The target was an HK97 gp10 family phage protein from Nitrospirillum amazonense. Its site was a mostly helical surface, rich in acidic and basic side chains, with small nonpolar patches between them and a few loop residues.

Target sequence: MSFDADIAKWVAKAKGNIDKAVREVAVEVATRVVERTPVDTGAARGNWRADARGFTVRPTGRLDPDGADTIAHITEAVGGMKAGDLIYITNSSAYILDLEHGSSKQAPSGMVSVTVQEFAAIAQQAAQKVAK

Starting antibody Fv: VH: EVQLVESGGGLVQPGGSLRLSCAASGFTSTYGSTHWVRQAPGKGLEWVASIRPFIDLTYYADSVKGRFTISADTSKNTAYLQMNSLRAEDTAVYYCARGALGQYFAYWGQGTLVTVSS VL: DIQMTQSPSSLSASVGDRVTITCRASQSVSTRLAWYQQKPGKAPKLLIYSTSNLQSGVPSRFSGSRSGTDFTLTISSLQPEDFATYYCQQGSSYPYTFGQGTKVEIK

Binder residues are marked HC (heavy chain) or LC (light chain), unmarked residues belong to the target, and numbering is sequential along each chain. All structures and outcomes reported here were computed, not measured. In the starting model, which served as the first lead, CDR-H2 lay against the helix bearing K20, E24 and V27, while CDR-H3 and the light chain met E35 and D66.

In round 1, LC S92→N was predicted to enhance affinity relative to the starting design. Neither serine nor asparagine at this CDR-L3 position kept a consistent contact with the target. A hydrogen bond appeared elsewhere, between HC T30 and E76, but the local contacts did not explain the gain. The replacement was carried forward.

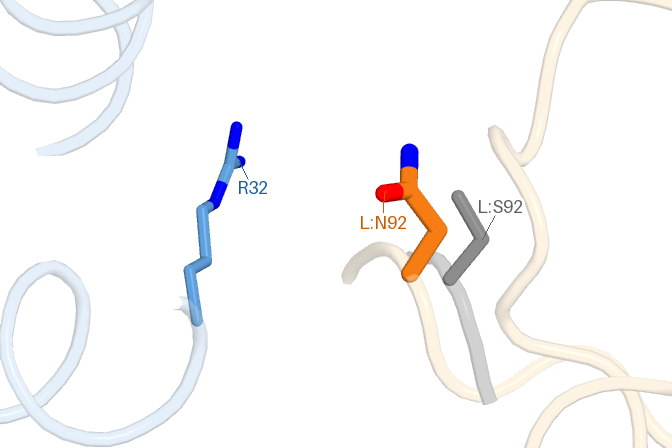
LC S92→N is shown near target R32, with the old side chain in gray, the new one in orange and the target in blue. Throughout, dashed lines are the polar contacts of just the one model drawn; the discussion ignores those that don't recur across predictions.

In round 2, HC L57→F/LC S93→N was classed by prediction as affinity-enhancing. In CDR-H2, the leucine had rested on K20 and E24. The phenylalanine kept both and extended to A21, A126, K129 and V130, suggesting that its broad ring could span two helices, covering small nonpolar residues and the carbon stems of charged ones. In CDR-L3, LC N93 grazed Q125, where serine had made no lasting contact. HC R52 also gained salt bridges to E24 and E28, while HC I55 lost its packing on V27 and T75. Both replacements were retained, although their contributions were not separated.

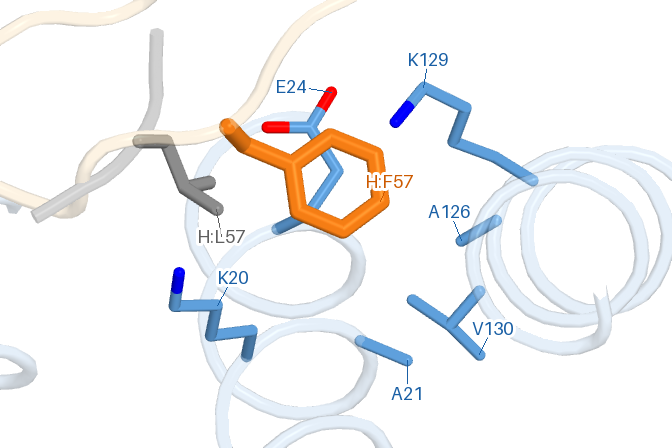
HC L57→F is shown with target K20, A21, E24, A126, K129 and V130.

Under HC S29→L/HC L101→P in round 3, modelled binding was better. The CDR-H1 serine had only brushed A72, and the leucine replacing it found no regular partner. In CDR-H3, proline preserved the old leucine's contact with E35 but not with G67. Elsewhere, HC Y31 gained a backbone hydrogen bond to T75, HC I55 returned to V27, and LC S30 traded a hydrogen bond to R36 for packing against E118. Proline may have restrained the loop in a useful shape, but neither replacement could be credited alone. Both entered the current lead.

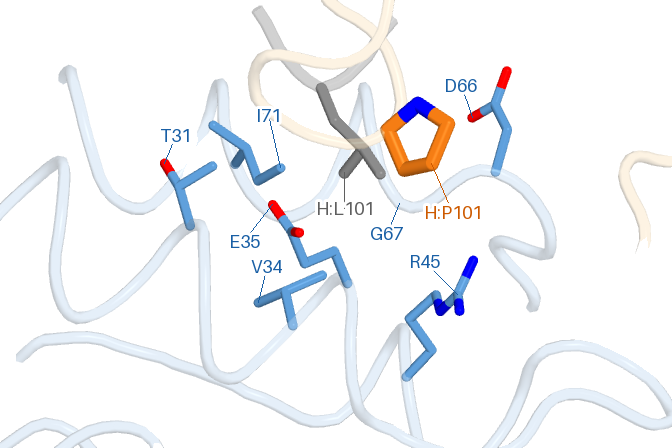
HC L101→P is shown among target residues including E35, R45, D66 and G67.

With HC F54→I/LC S30→V in round 4, the binder was predicted to hold the target less firmly. The CDR-H2 phenylalanine had covered T75, E76 and G79, whereas isoleucine reached only T75. In CDR-L1, valine still lay against E118 but lacked the hydroxyl through which serine had hydrogen-bonded to it. Either the reduced coverage or the missing polar bond could have been responsible, and the pair was discarded.

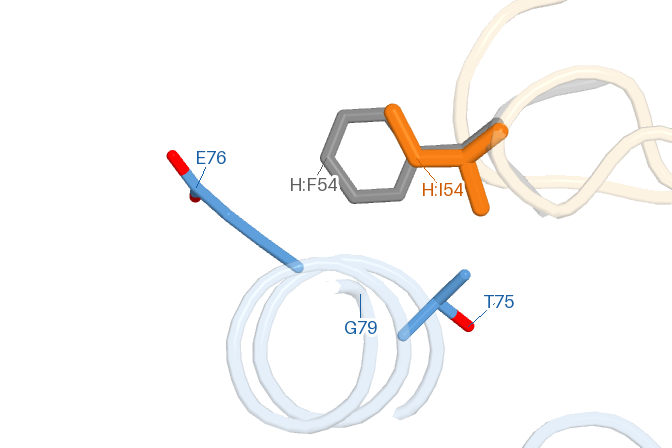
HC F54→I is shown with target T75, E76 and G79.

In round 5, LC N93→L appeared beneficial to computed binding. Asparagine had made only glancing contact with A121 and Q125, while leucine settled against Q125, plausibly because a nonpolar side chain suited the glutamine's methylene groups. Hydrogen bonds also formed from HC R52 to target T31, from the HC Q103 backbone to E35 and from HC Y107 to D66, although HC P101 drew away from E35. This variant became the current lead.

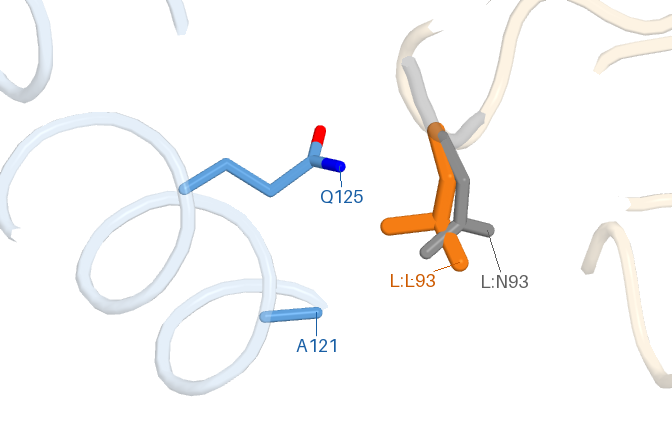
LC N93→L is shown with target A121 and Q125.

In round 6, HC G102→Y was predicted to reduce affinity compared with the current lead. The CDR-H3 glycine had sat just within reach of target T31, E35, D66 and I71. Tyrosine packed against E35 and hydrogen-bonded to R45, but HC R52 lost target T31, HC I55 lost V27, and the HC Q103 backbone lost E35. The ring may have made room for itself at the expense of existing contacts, and it was not kept.

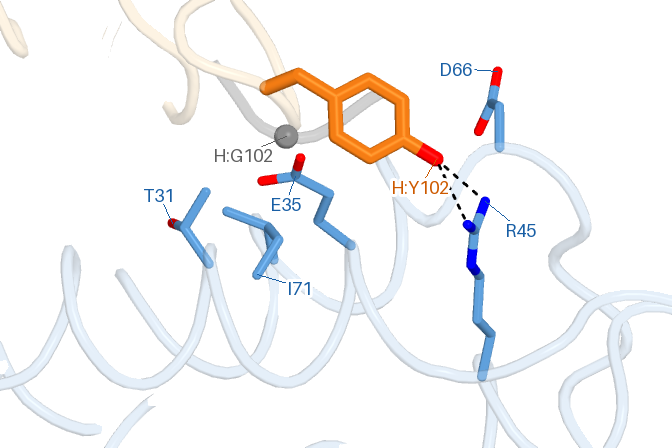
HC G102→Y is shown with target T31, E35, R45, D66 and I71.

In round 7, the computed verdict on HC Y31→T was affinity-neutral. Threonine reproduced the CDR-H1 tyrosine's packing against A72, T75 and E76 and its backbone hydrogen bond to T75. Only the hydrogen bond to E76 disappeared, implying that it added little. The current lead kept its tyrosine.

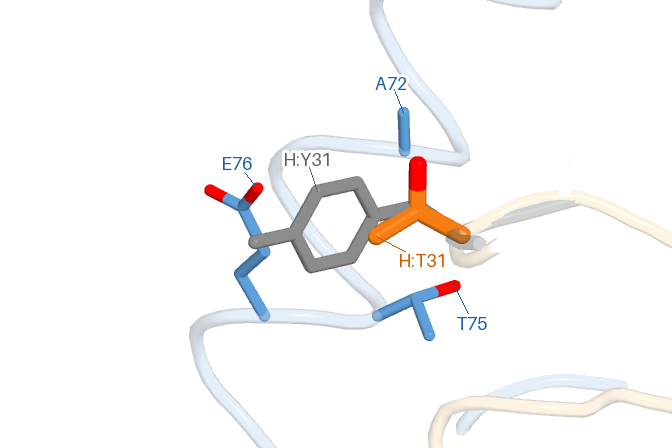
HC Y31→T is shown with target A72, T75 and E76.

Under HC I55→L/LC R32→Y in round 8, predicted binding was worse. In CDR-H2, leucine stayed on R23 and V27 but gave up E24. In CDR-L1, the arginine had formed a salt bridge with E35 despite lying near the like charge of target R32. Tyrosine removed that repulsion and hydrogen-bonded to R36 and E118, but forfeited the bridge, and the HC Q103 backbone also released E35. Weaker engagement of this glutamate was one possible cause, though the paired change left that uncertain. Neither replacement was adopted.

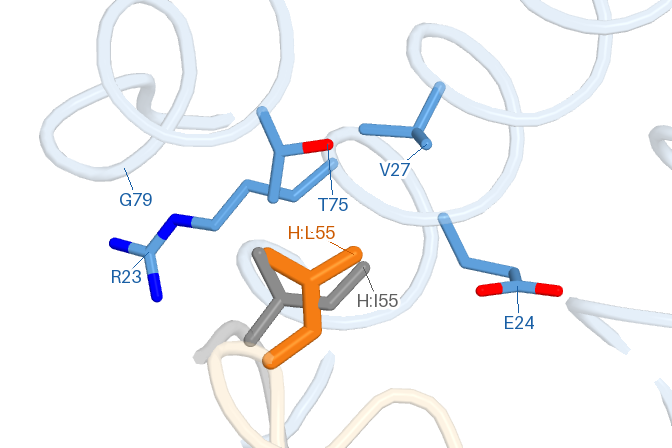
HC I55→L is shown with target R23, E24, V27, T75 and G79.

With HC R52→T in round 9, the modelled binder held the target less firmly. This CDR-H2 arginine had formed salt bridges with E24 and E28, lain against V27 and hydrogen-bonded to target T31. The short, uncharged threonine did none of this and merely skimmed T75. Both reach and positive charge therefore seemed to matter opposite this acidic stretch of helix, and arginine was retained.

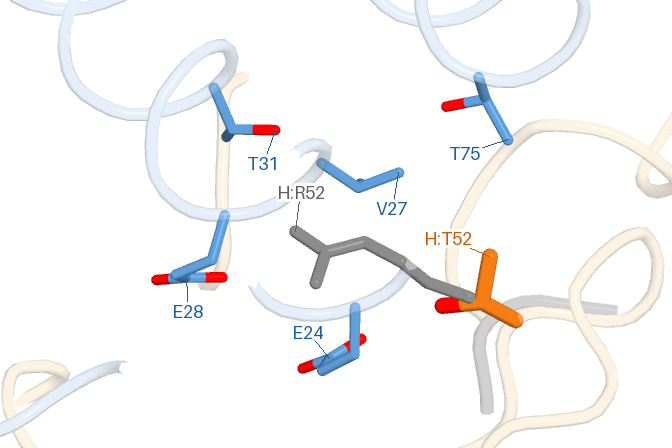
HC R52→T is shown with target E24, V27, E28, T31 and T75.

In round 10, HC P101→E/HC G102→N appeared detrimental to predicted binding. Proline and glycine had touched the target only lightly. The new glutamate lay against E35, D66 and G67 and formed a salt bridge with R45, while the asparagine met E35. However, the same contacts to target T31, V27 and E35 were lost as in round 6, suggesting that extra contact here came at the cost of the wider fit. The pair was dropped.

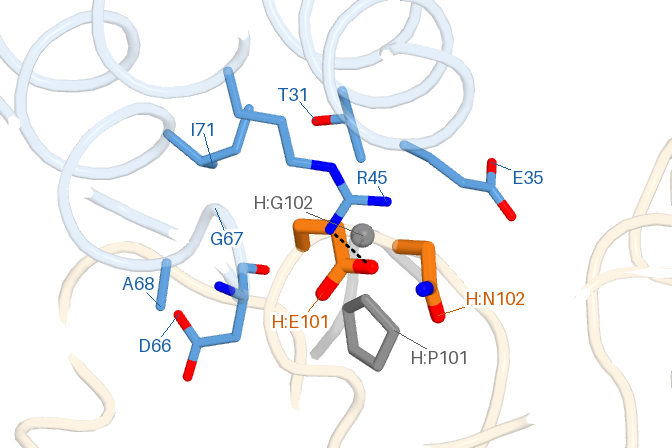
HC P101→E/HC G102→N is shown among target residues including E35, R45, D66 and G67.

In round 11, HC Y31→L was predicted to roughly preserve the affinity of the current lead. Like threonine, leucine maintained the packing against A72, T75 and E76 and the backbone bond to T75, without the hydrogen bond to E76. The position evidently needed neither a ring nor a hydroxyl. The current lead was unchanged.

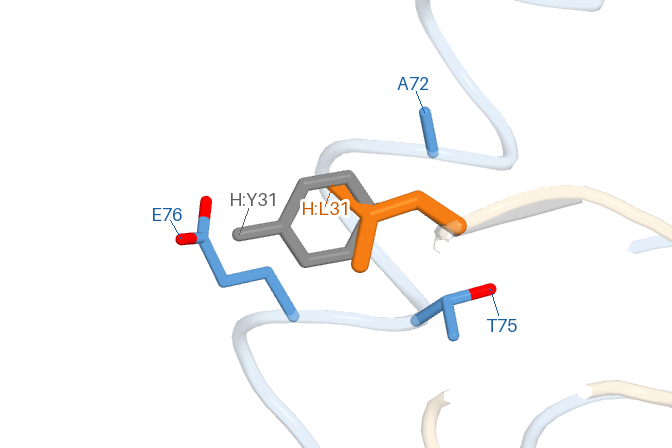
HC Y31→L is shown with target A72, T75 and E76.

Under HC I55→L/LC G91→N in round 12, computed binding was essentially unaffected. Leucine kept R23 and V27 and exchanged E24 for T75, while the CDR-L3 asparagine, like the glycine before it, scarcely reached target R32. HC Y59 lost E24 and HC R52 lost target T31 without evident net cost. The result pointed toward LC R32→Y as the likelier liability in round 8, although HC I55→L was not tested alone. The pair was not carried forward.

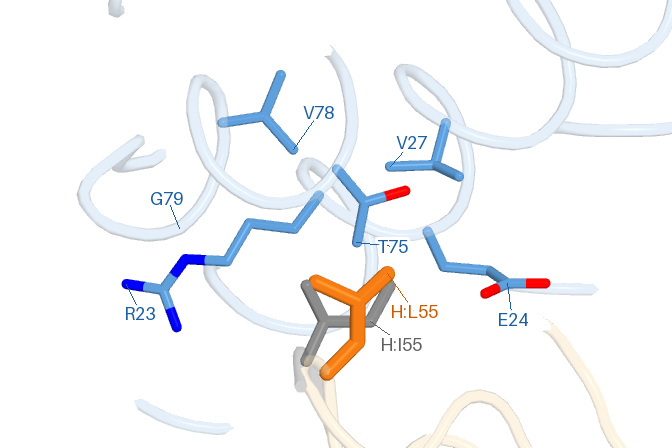
HC I55→L is shown with target R23, E24, V27, T75, V78 and G79.

With HC D56→K/LC L93→N in round 13, the binder was expected to hold the target less firmly. The CDR-H2 aspartate had formed a salt bridge with K20, whereas lysine presented a like charge and made only marginal contact. The LC replacement reversed the gain of round 5, loosening the packing on Q125, and the hydrogen bonds acquired in that round disappeared. Both changes may have contributed, but the cost of the charge reversal was not isolated. Neither was kept.

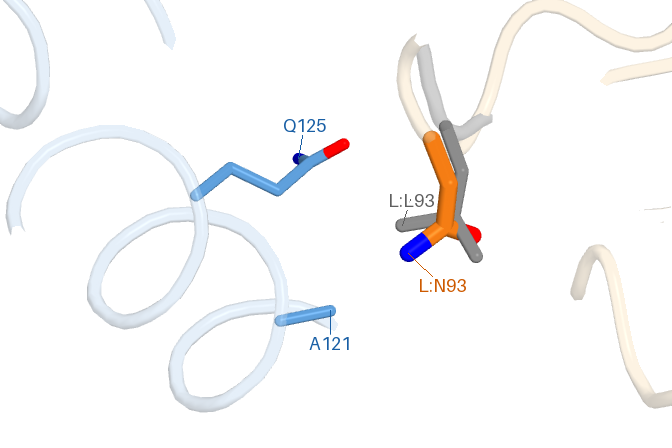
LC L93→N is shown with target A121 and Q125.

In round 14, HC P101→K was classed by prediction as affinity-reducing. Proline had lightly touched E35, R45 and D66. Lysine formed a salt bridge with D66 and a hydrogen bond to its backbone, but also approached the positive R45, and the contacts to target T31, V27 and E35 lost in round 10 disappeared again. Since variants with either charge here fared worse, loop shape may have mattered more than charge pairing. Proline was retained.

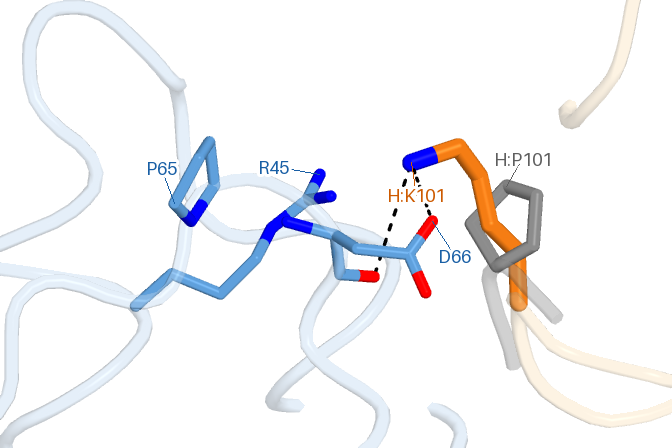
HC P101→K is shown with target R45, P65 and D66.

The best design overall was the one from round 5, which differed from the start by HC S29→L/HC L57→F/HC L101→P/LC S92→N/LC S93→L. Its predicted binding was far better than that of the starting design, and its interface was modelled with confidence.

Final sequence: VH: EVQLVESGGGLVQPGGSLRLSCAASGFTLTYGSTHWVRQAPGKGLEWVASIRPFIDFTYYADSVKGRFTISADTSKNTAYLQMNSLRAEDTAVYYCARGAPGQYFAYWGQGTLVTVSS VL: DIQMTQSPSSLSASVGDRVTITCRASQSVSTRLAWYQQKPGKAPKLLIYSTSNLQSGVPSRFSGSRSGTDFTLTISSLQPEDFATYYCQQGNLYPYTFGQGTKVEIK

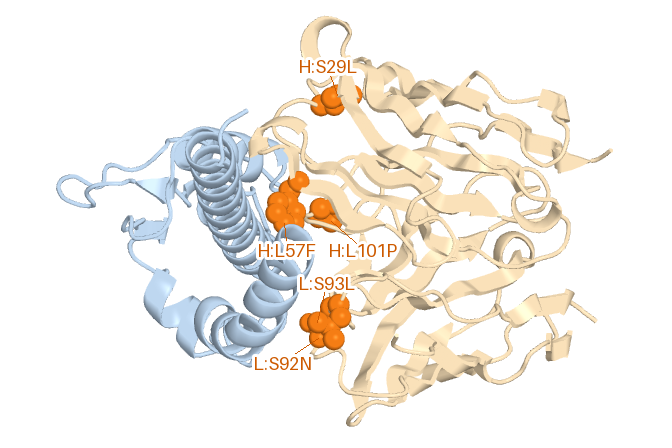
The whole final complex is shown with the target in pale blue, the binder in pale orange and the side chains that differ from the start as orange spheres.

Taken together, the predictions favored an interface carried largely by CDR-H2. The clearest requirement was a long, positive side chain at HC 52, facing E24 and E28. Paired replacements gave less direct support for aromatic rings at HC 54, over T75, E76 and G79, and at HC 57, between K20 and V130, along with an acid at HC 56 opposite K20. An aliphatic residue at HC 55 covered R23 and V27. On the light chain, the predictions favored leucine at LC 93 against Q125 and asparagine at LC 92, which hydrogen-bonded to target R32 in the final model. More tentatively, they favored serine at LC 30 beside E118 and arginine at LC 32 beside E35. HC 31 accepted tyrosine, threonine or leucine.

In CDR-H3, the models preferred proline at HC 101 and glycine at HC 102. They argued against bulky or charged replacements there, even those that made new contacts, and against giving up the existing salt bridges. Every variant of the best design with weaker predicted binding also lost the HC Q103 backbone bond to E35, which suggested that this bond marked a fit worth preserving.